# Substitutions in a minibinder against YjhB

The target is the NUDIX-family ADP-ribose pyrophosphatase YjhB from Thermosporothrix.

Target sequence: MISFDHGKTRFHCRVGGVALHNGRVLLNRFEDADFWFLPGGRAEFDETSHESLIREMREELNEQASIERLLWIAENFFQDGERTFQELGLYFLISFPSSSSVYQQEAFLGYEKDVHLIYRWFPLDQVPALNLKPDFLRKTLLELPEAPVHLIVRD

Starting minibinder: GSEEREERLLEEFAEFAEENPEAAEAFLKLLEAYENGEEIEITFDADDEDQLFYLVHAYYALRRLFPDFPNEYGMGMDRDDDGRAVVRLRRRQ

Predicted structure:
């Protein structure tokens, strides 16, 4: 994974996928967490961001994701306790095969038995009220950009 | 670790089942369907939080009882036309 420390700052490179279906967006949450986030994971060395996201969707959902387009490149700067985080996020519009069972259920558990993720479809009009990370998604998921947007987010 | 977490989840599920007999009965249907190699949808009255709680905890109960379960099945949830909770067992491809 592309993650390292410099002093009290940790850098991450993350990929995330936005899947839309019937006015709903797919989010996930660890079973014991109180916040939702986009499906995805950390980018790996020697992978493109597309390859990383496709690999994550196969591992987590046993699904072959299609990358439709880049939505956001986000620089996210936040603090958690004594540690500062600098995250570079690449976020893509994605889809799954039309026959996939992911579209047939409101919520489901991830495919990886050692990964404790819950996946759920949320109506877009409920997104602003969700505890959703990163925070910018609460507004931007309601209307996706037509061309890639560079975002800089500070807490 | 994860064994302590699973035990806590199982205790929580037992308490939920005592308070929700319909959900407990539905779990027996999940057990029977798994043992017969079948897919099933079960229904019961639950709000969104209890339904999600059930989904997670029933999964861990089945996984504890049947180590091969996660390799053979996935679980999901929905709501029927009457607003009742639906929980599904689906075979993995």
């Amino acid at each position: 994974m592309i993650s390292f420390d410099h002093g009290k700052t940790r850098f991450h490179c993350r990929v995330g996928g936005v899947a839309l279906h019937n006015g709903r967006v797919l989010l996930n949450r660890f079973e014991d967490a109180d916040f939702w986030f986009l499906p995805g994971g950390r980018a790996e060395f020697d992978e493109t961001s597309h390859e990383s996201l496709i690999r994550e969707m196969r591992e987590e959902l046993n699904e072959q994701a299609s990358i439709e387009r880049l939505l956001w490149i986000a620089e996210n700067f936040f603090q958690d306790g004594e540690r500062t985080f600098q995250e570079l996020g690449l976020y893509f519009l994605i889809s799954f095969p039309s026959s996939s069972s992911v579209y047939q259920q409101e919520a489901f558990l991830g495919y990886e038995k050692d990964v404790h993720l819950i996946y759920r479809w949320f109506p877009l009009d409920q997104v602003p009220a969700l505890n959703l990370k990163p925070d910018f998604l609460r507004k931007t998921l309601l209307e996706l950009p037509e061309a890639p947007v560079h975002l800089i987010v500070r807490d | 670790g994860s064994e302590e977490r699973e035990e806590r989840l199982l205790e929580e599920f037992a308490e939920f089942a005592e308070e929700n007999p319909e959900a407990a009965e539905a779990f027996l249907k999940l057990l029977e369907a798994y043992e017969n190699g079948e897919e099933i949808e079960i229904t019961f009255d639950a709000d969104d939080e209890d339904q999600l709680f059930y989904l997670v905890h029933a999964y861990y109960a089945l996984r504890r009882l049947f180590p091969d379960f996660p390799n053979e099945y996935g679980m999901g949830m929905d709501r029927d036309d009457d607003g009742r909770a639906v929980v599904r067992l689906r075979r993995r491809q």

All structures and binding outcomes here are computational predictions, and none has been measured.

## Round 1: L to S at position 55, Y to F at position 60, G to I at position 76

This variant ranks lower than the starting design, which remains the running best. The substitutions fall in the binder's third helix (55 and 60) and second strand (76). Neither design docks convincingly, so contacts cannot explain the difference.

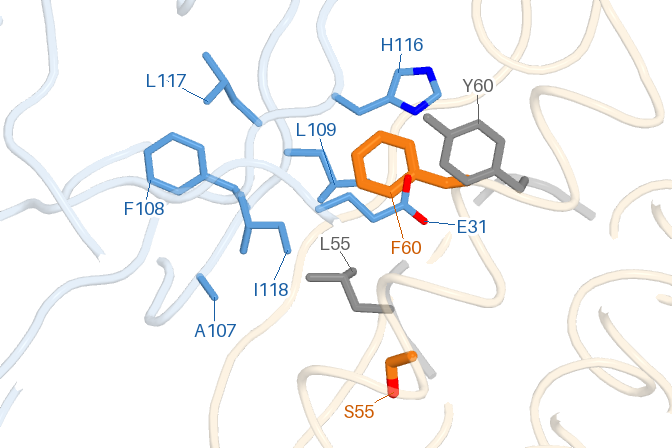
Y to F at 60 and L to S at 55 with target E31, A107–L109 and H116–I118; in close-ups, old side chains are gray, new ones orange and target residues blue. Only one of the repeated predictions is pictured each time, with dashes for its possible hydrogen bonds; some don't hold up in repeat predictions, and the text doesn't count them.

## Round 2: P to H at position 70, R to T at position 90

The pair ranks far higher and becomes the running best. A credible pose now appears, in which H70, on the binder's fourth helix, hydrogen-bonds to the backbone of target Y111 and rests against Y111 and K113. Proline has no such donor, so histidine may help anchor this target loop. T90, on the third strand, makes no lasting contact, though an indirect contribution is possible.

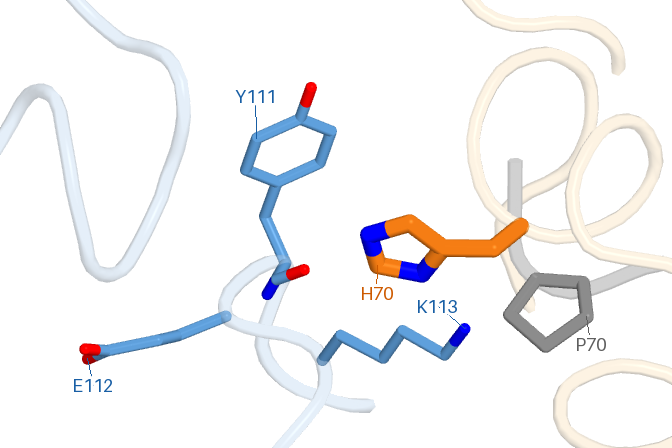
P to H at 70 with target Y111, E112 and K113.

## Round 3: F to D at position 53, V to A at position 56, N to D at position 71

These substitutions are predicted to stabilize the complex and are carried forward. On the third helix, F53 had no persistent partner, whereas D53 forms a salt bridge with target R29. V56 only grazed target E31 and L109, while A56 nestles against L109 and I118. D71 gives up a faint contact with target Y111.

Elsewhere, binder E49 gains a salt bridge with target R120, and binder Y60 gains hydrogen bonds to the backbone of G110 and L117. A better charge match and a smaller side chain plausibly let the helix seat more closely, but their shares cannot be separated.

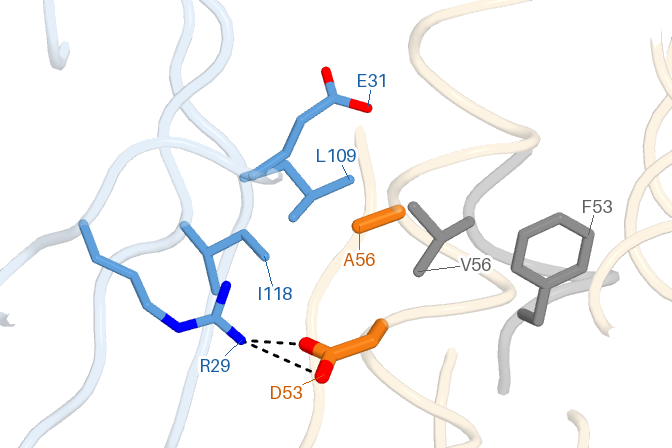
V to A at 56 and F to D at 53 with target R29, E31, L109 and I118.

## Round 4: A to M at position 56, H to Y at position 57, Y to V at position 59, Y to H at position 60

The set is computed to be strongly unfavorable and is dropped. Y60 lay among target E31, L109, H116 and L117, but H60 holds none of them. Y57 loses the histidine's hydrogen bond to target E31, M56 trades L109 for E31, and V59 still touches L109. The pose shifts and the salt bridges from binder E49 and D53 break, suggesting that the remodelled helix no longer fits its original seat.

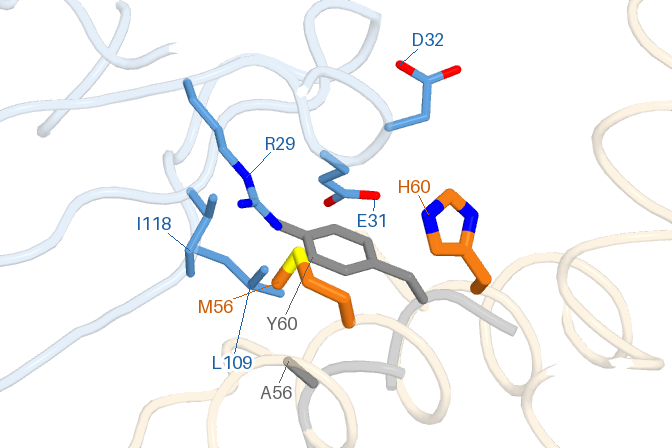
Y to H at 60 and A to M at 56, with the earlier binder superimposed on the variant's pose, beside target R29, E31, D32, L109 and I118.

## Round 5: D to F at position 53, M to R at position 75, D to T at position 78

This combination ranks far below the running best and cannot be placed reliably on the target. F53 removes the charge that paired with target R29. M75, on the second strand, made a main-chain hydrogen bond with target L109 and leaned on that leucine, an awkward neighbor for a charged arginine. Removing D78's charge from beside target E106 evidently does not compensate.

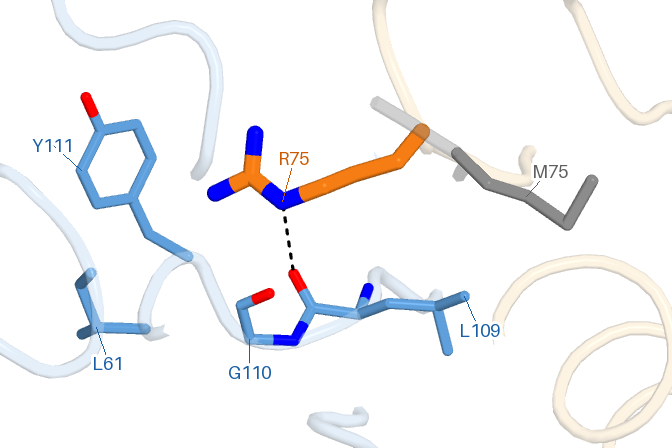
M to R at 75 with target L61, L109, G110 and Y111.

## Round 6: E to K at position 49, M to F at position 75, R to K at position 79, R to L at position 92

A large destabilization of the complex is predicted, and the docking becomes uncertain. K49 would put a positive charge where glutamate paired with target R120. The other substitutions alter M75's contact with target L109, R79's salt bridge with target E106, and loop residue R92's contact with target Y111. The charge reversal is a natural suspect, but any of them could contribute.

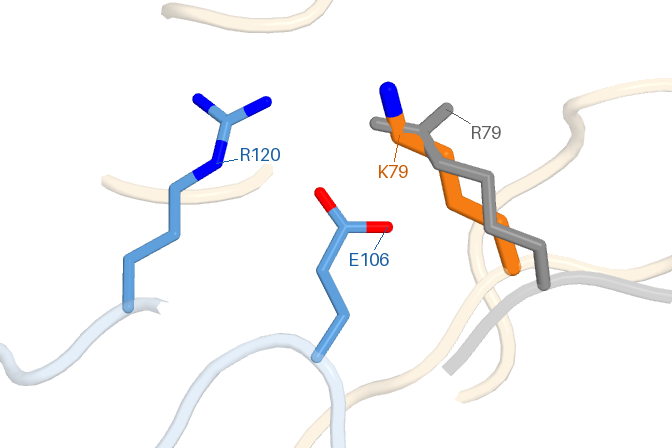
R to K at 79 with target E106 and R120.

## Round 7: E to Q at position 49, M to L at position 77, D to Y at position 78

The ranking falls sharply, although most contacts survive. L77 keeps methionine's main-chain hydrogen bonds and packing with target E106 and A107. Y78 removes a negative charge near E106 and lies against target Q104 and Q105. Q49 reduces the salt bridge with target R120 to a neutral hydrogen bond, which may matter, but the contacts do not fully explain so large a drop.

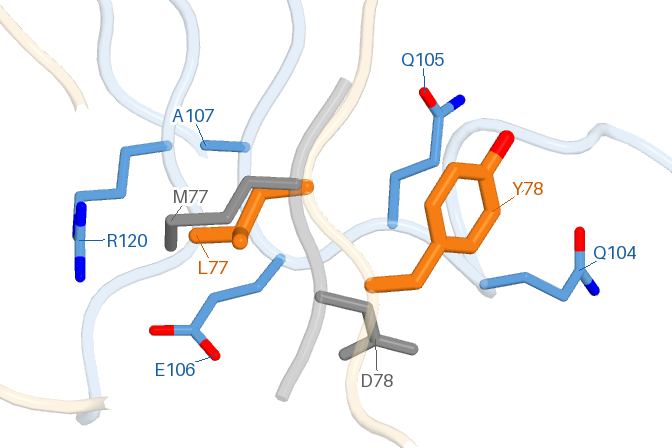
M to L at 77 and D to Y at 78 with target Q104–A107 and R120.

## Round 8: Y to H at position 60, R to H at position 64, D to K at position 78, R to Q at position 79

The variant ranks much lower, with no dependable binding mode. H60 is probably too short to reproduce the tyrosine's backbone hydrogen bonds, and Q79 cannot form a salt bridge with target E106. K78 might have complemented that glutamate, but no benefit shows in this company. R64 had only brushed target H116.

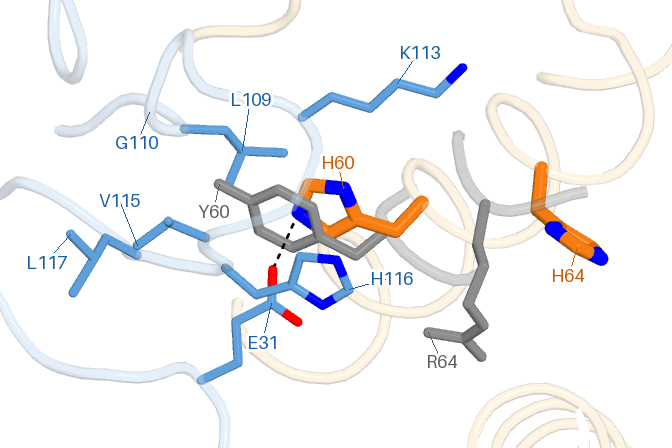
Y to H at 60 and R to H at 64 with target E31, L109, G110, K113 and V115–L117.

## Round 9: Y to L at position 60, M to Y at position 77

Together these are computed to be highly unfavorable. L60 still touches target E31 and H116, but loses L109, L117 and both backbone hydrogen bonds. Y77 preserves the strand pairing while losing side-chain contact with target E106. Binder A56 also slips off L109, and binder R63 loses its hydrogen bond to target E112. Hydrophobic bulk alone seems a poor replacement for tyrosine's ring and hydroxyl, although Y77 may share the blame.

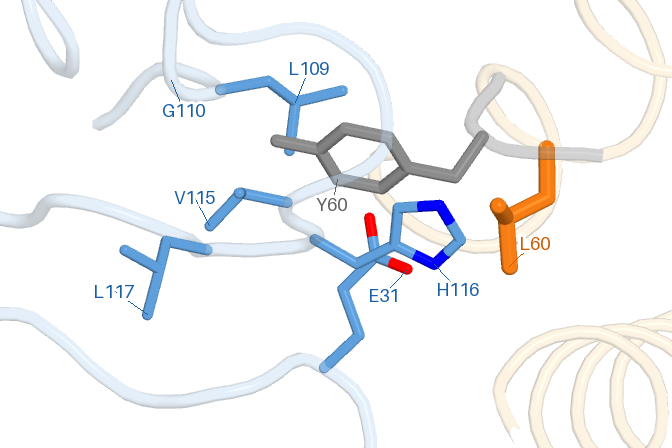
Y to L at 60 with target E31, L109, G110 and V115–L117.

## Round 10: R to P at position 63, M to F at position 75

The pair is predicted to destabilize the complex severely, and no clear pose remains. R63 reached from the third helix to hydrogen-bond with the backbone of target G110, E112 and K113. Proline cannot donate these bonds and may distort the helix. F75 also puts a rigid ring where flexible methionine met target L109.

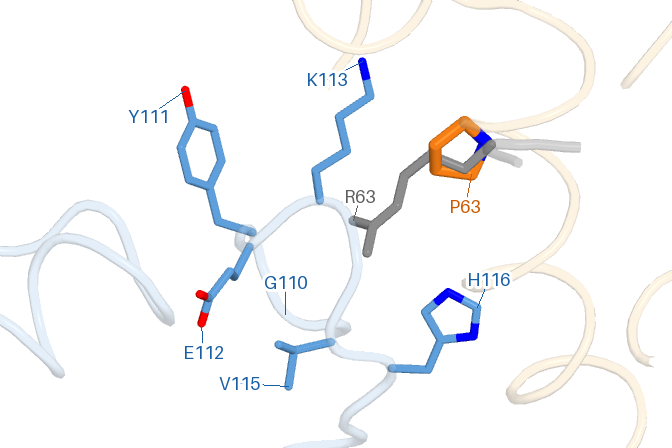
R to P at 63, with the variant superimposed on the earlier design's pose, beside target G110–K113, V115 and H116.

## Round 11: H to G at position 57, Y to L at position 60, R to L at position 63

This design also ranks far lower and lacks a trustworthy pose. The original side chains all made hydrogen bonds, H57 to target E31 and Y60 and R63 to the target's backbone. Glycine and leucine offer no side-chain equivalents, which probably leaves the helix with little to fix its orientation.

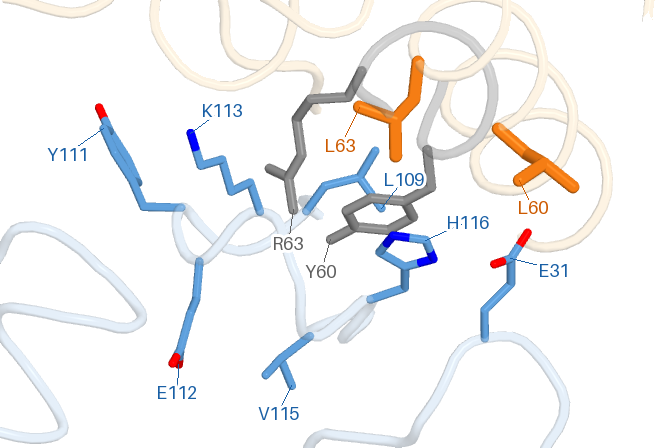
Y to L at 60 and R to L at 63 with target E31, L109, Y111–K113, V115 and H116.

## Round 12: E to L at position 49, Y to F at position 59, D to P at position 78, R to H at position 79

The outcome is computed to be very unfavorable, with the binder's placement unresolved. L49 cannot pair with target R120, and the shorter, mostly neutral H79 is a weak stand-in for arginine at target E106. P78 may disturb the strand that pairs with the target. F59 retains the ring that met target L109 and looks the mildest change.

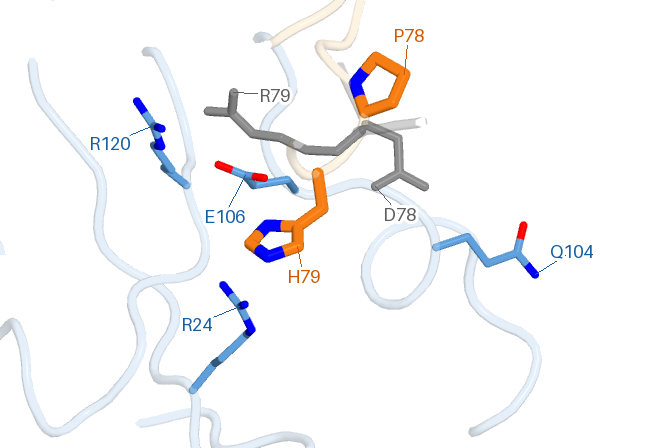
R to H at 79 and D to P at 78, with the variant superimposed on the earlier design's pose, beside target R24, Q104, E106 and R120.

## Round 13: A to R at position 56, H to R at position 57, Y to H at position 60, R to K at position 64

This set ranks lower and is not kept. R56 retains contact with target L109 and I118 and adds a salt bridge with E31. H60 hydrogen-bonds to E31 and touches H116, but lacks tyrosine's backbone bonds. R57 finds no steady partner, and K64 only skims target K113. The salt bridges from binder E49 and D53 disappear, so the new contacts seem to come at the expense of established ones.

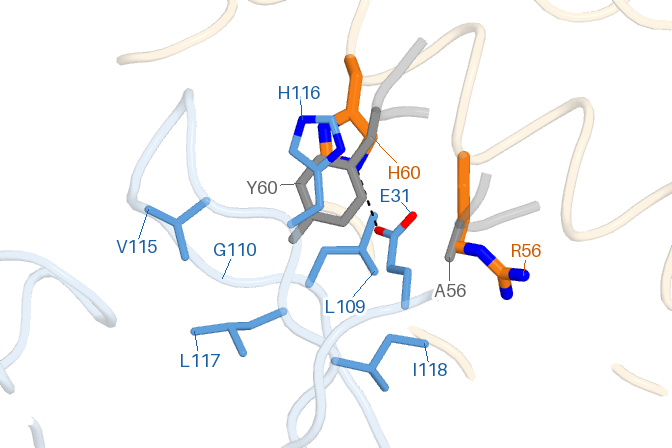
Y to H at 60 and A to R at 56 with target E31, L109, G110 and V115–I118.

## Round 14: I to M at position 42, F to Y at position 44, H to R at position 57, V to A at position 87

The combination is computed to be favorable and becomes the running best. R57 exchanges histidine's hydrogen bond with target E31 for a salt bridge with D32, a good use of a long cation at this acidic loop. It found no such partner in round 13, so its neighbors probably matter.

Binder M77 shifts its packing from target E106 to L109, and binder R79 no longer crowds target R120. M42 (first strand), Y44 (a loop) and A87 (third strand) make no sustained target contact, but could contribute through the binder's fold.

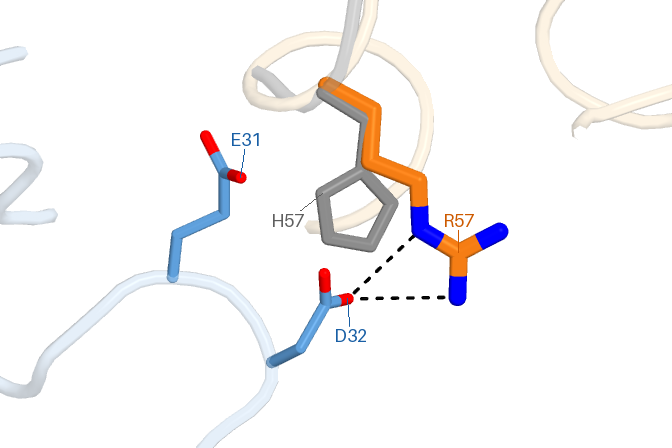
H to R at 57 with target E31 and D32.

## Round 15: A to V at position 56, M to Q at position 75, D to S at position 78

Against the new running best, this variant ranks far lower. V56 still meets target L109 and I118, Q75 keeps its contacts with L109, and S78 stays as peripheral as the aspartate was. However, binder R57 loses target D32, and binder Y60 loses its G110 hydrogen bond and L117 packing. Branched valine may nudge the helix outward, and polar glutamine may suit the leucine less well.

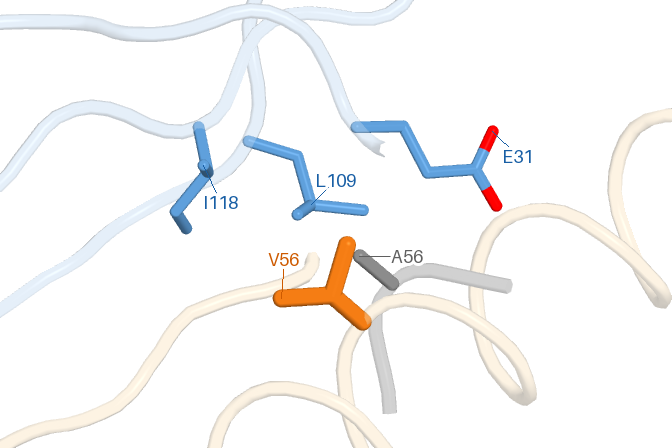
A to V at 56 with target E31, L109 and I118.

## Round 16: D to Q at position 53, R to Y at position 57, G to W at position 76

These substitutions are predicted to destabilize the complex considerably. Q53 replaces the salt bridge to target R29 with a hydrogen bond to the backbone of E31. Y57 lies against target E31 and D32 without pairing charges. W76 covers target Q105 and F108, which glycine scarcely reached. The added surface apparently cannot repay the lost salt bridges, even with D53's repulsion from D32 removed.

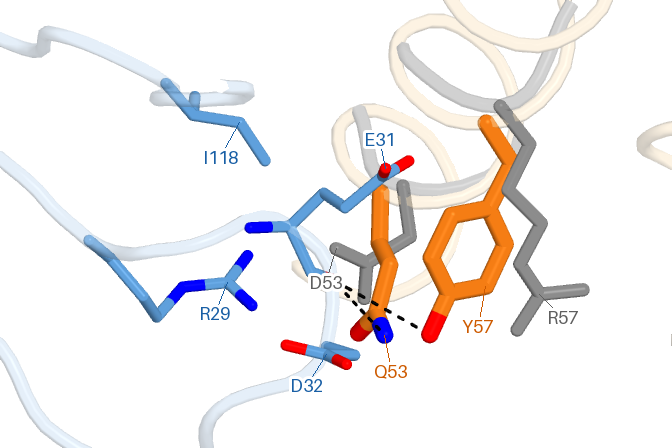
D to Q at 53 and R to Y at 57 with target R29, E31, D32 and I118.

## Round 17: D to F at position 53, R to D at position 57, D to S at position 82, A to S at position 87

The design drops far down the ranking. F53 touches target E31 instead of pairing with R29, and D57 swaps attraction to D32 for likely repulsion from E31. Binder A56 and Y60 also lose contacts, consistent with a loosened helix. Positions 82, in a loop, and 87 stay clear of the target.

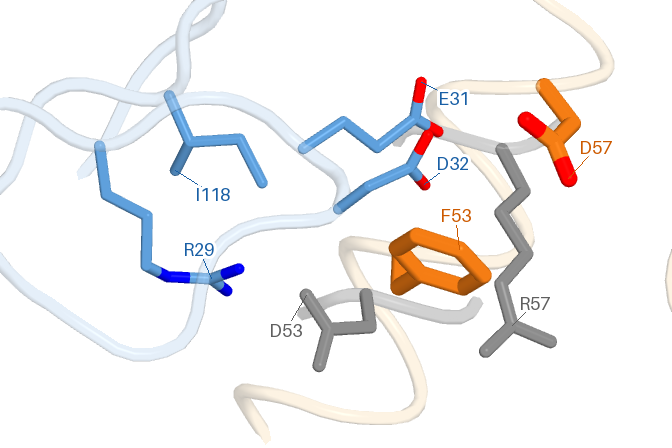
D to F at 53 and R to D at 57 with target R29, E31, D32 and I118.

## Round 18: T to I at position 43, M to A at position 75

This pair is computed to be strongly unfavorable and is discarded. A75 keeps the main-chain bond and some contact with target L109, but binder M77 loses its packing with A107 and L109, and binder R57 loses D32. New salt bridges from binder R5 to target D32 and binder R64 to target E31 do not compensate. Methionine's length may support the surrounding interface, though an effect of I43, on the first strand and away from the target, cannot be excluded.

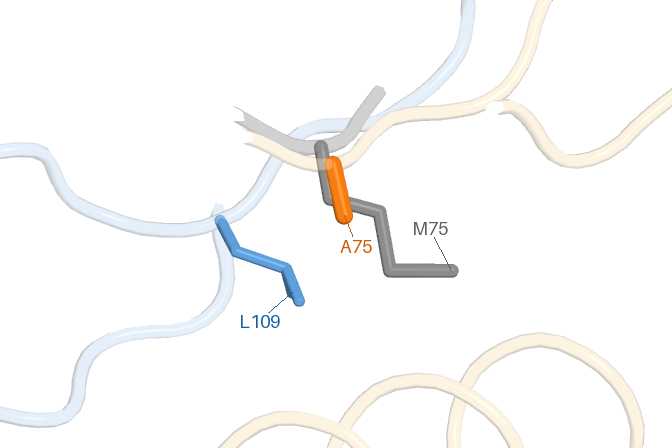
M to A at 75 with target L109.

## The best design and what the target favors

The best design comes from round 14 and carries the substitutions of rounds 2, 3 and 14. It ranks far above the start and has a confidently predicted interface.

Final sequence: GSEEREERLLEEFAEFAEENPEAAEAFLKLLEAYENGEEIEMTYDADDEDQLDYLARAYYALRRLFPDFHDEYGMGMDRDDDGRAVARLTRRQ

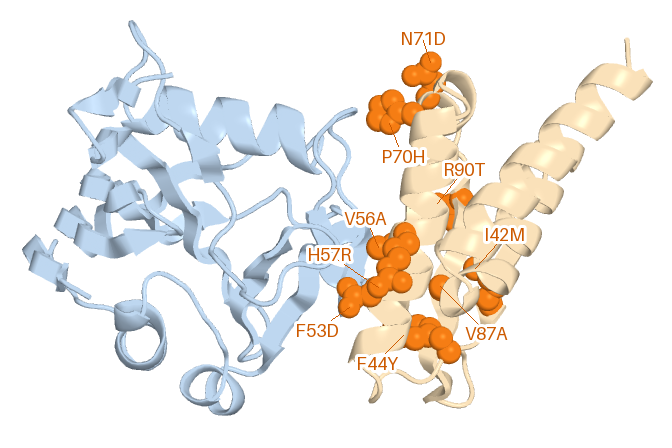
The whole final complex, with the target pale blue, the binder pale orange and side chains that differ from the start as orange spheres.

Because substitutions always came in groups, preferences at single positions are inferences. The predictions favor a hydrophobic center over target A107, L109 and I118, built from binder L52, a small A56, an aromatic Y59, and flexible M75 and M77. These methionines also pair their main chain with target E106, A107 and L109.

The target's G110–L117 loop and strand segment appears to want hydrogen bonds to its backbone, supplied by binder Y60, R63 and H70, with R92 resting against Y111. Around the center, the predictions favor complementary charges: binder E49 with target R120, D53 with R29, R57 with D32, and R79 with E106.

They disfavor designs that neutralize or reverse those charges, enlarge A56, replace Y60 or M75, or put proline in the contacting helix or strand. Extra contacts elsewhere are not predicted to make up for losing these.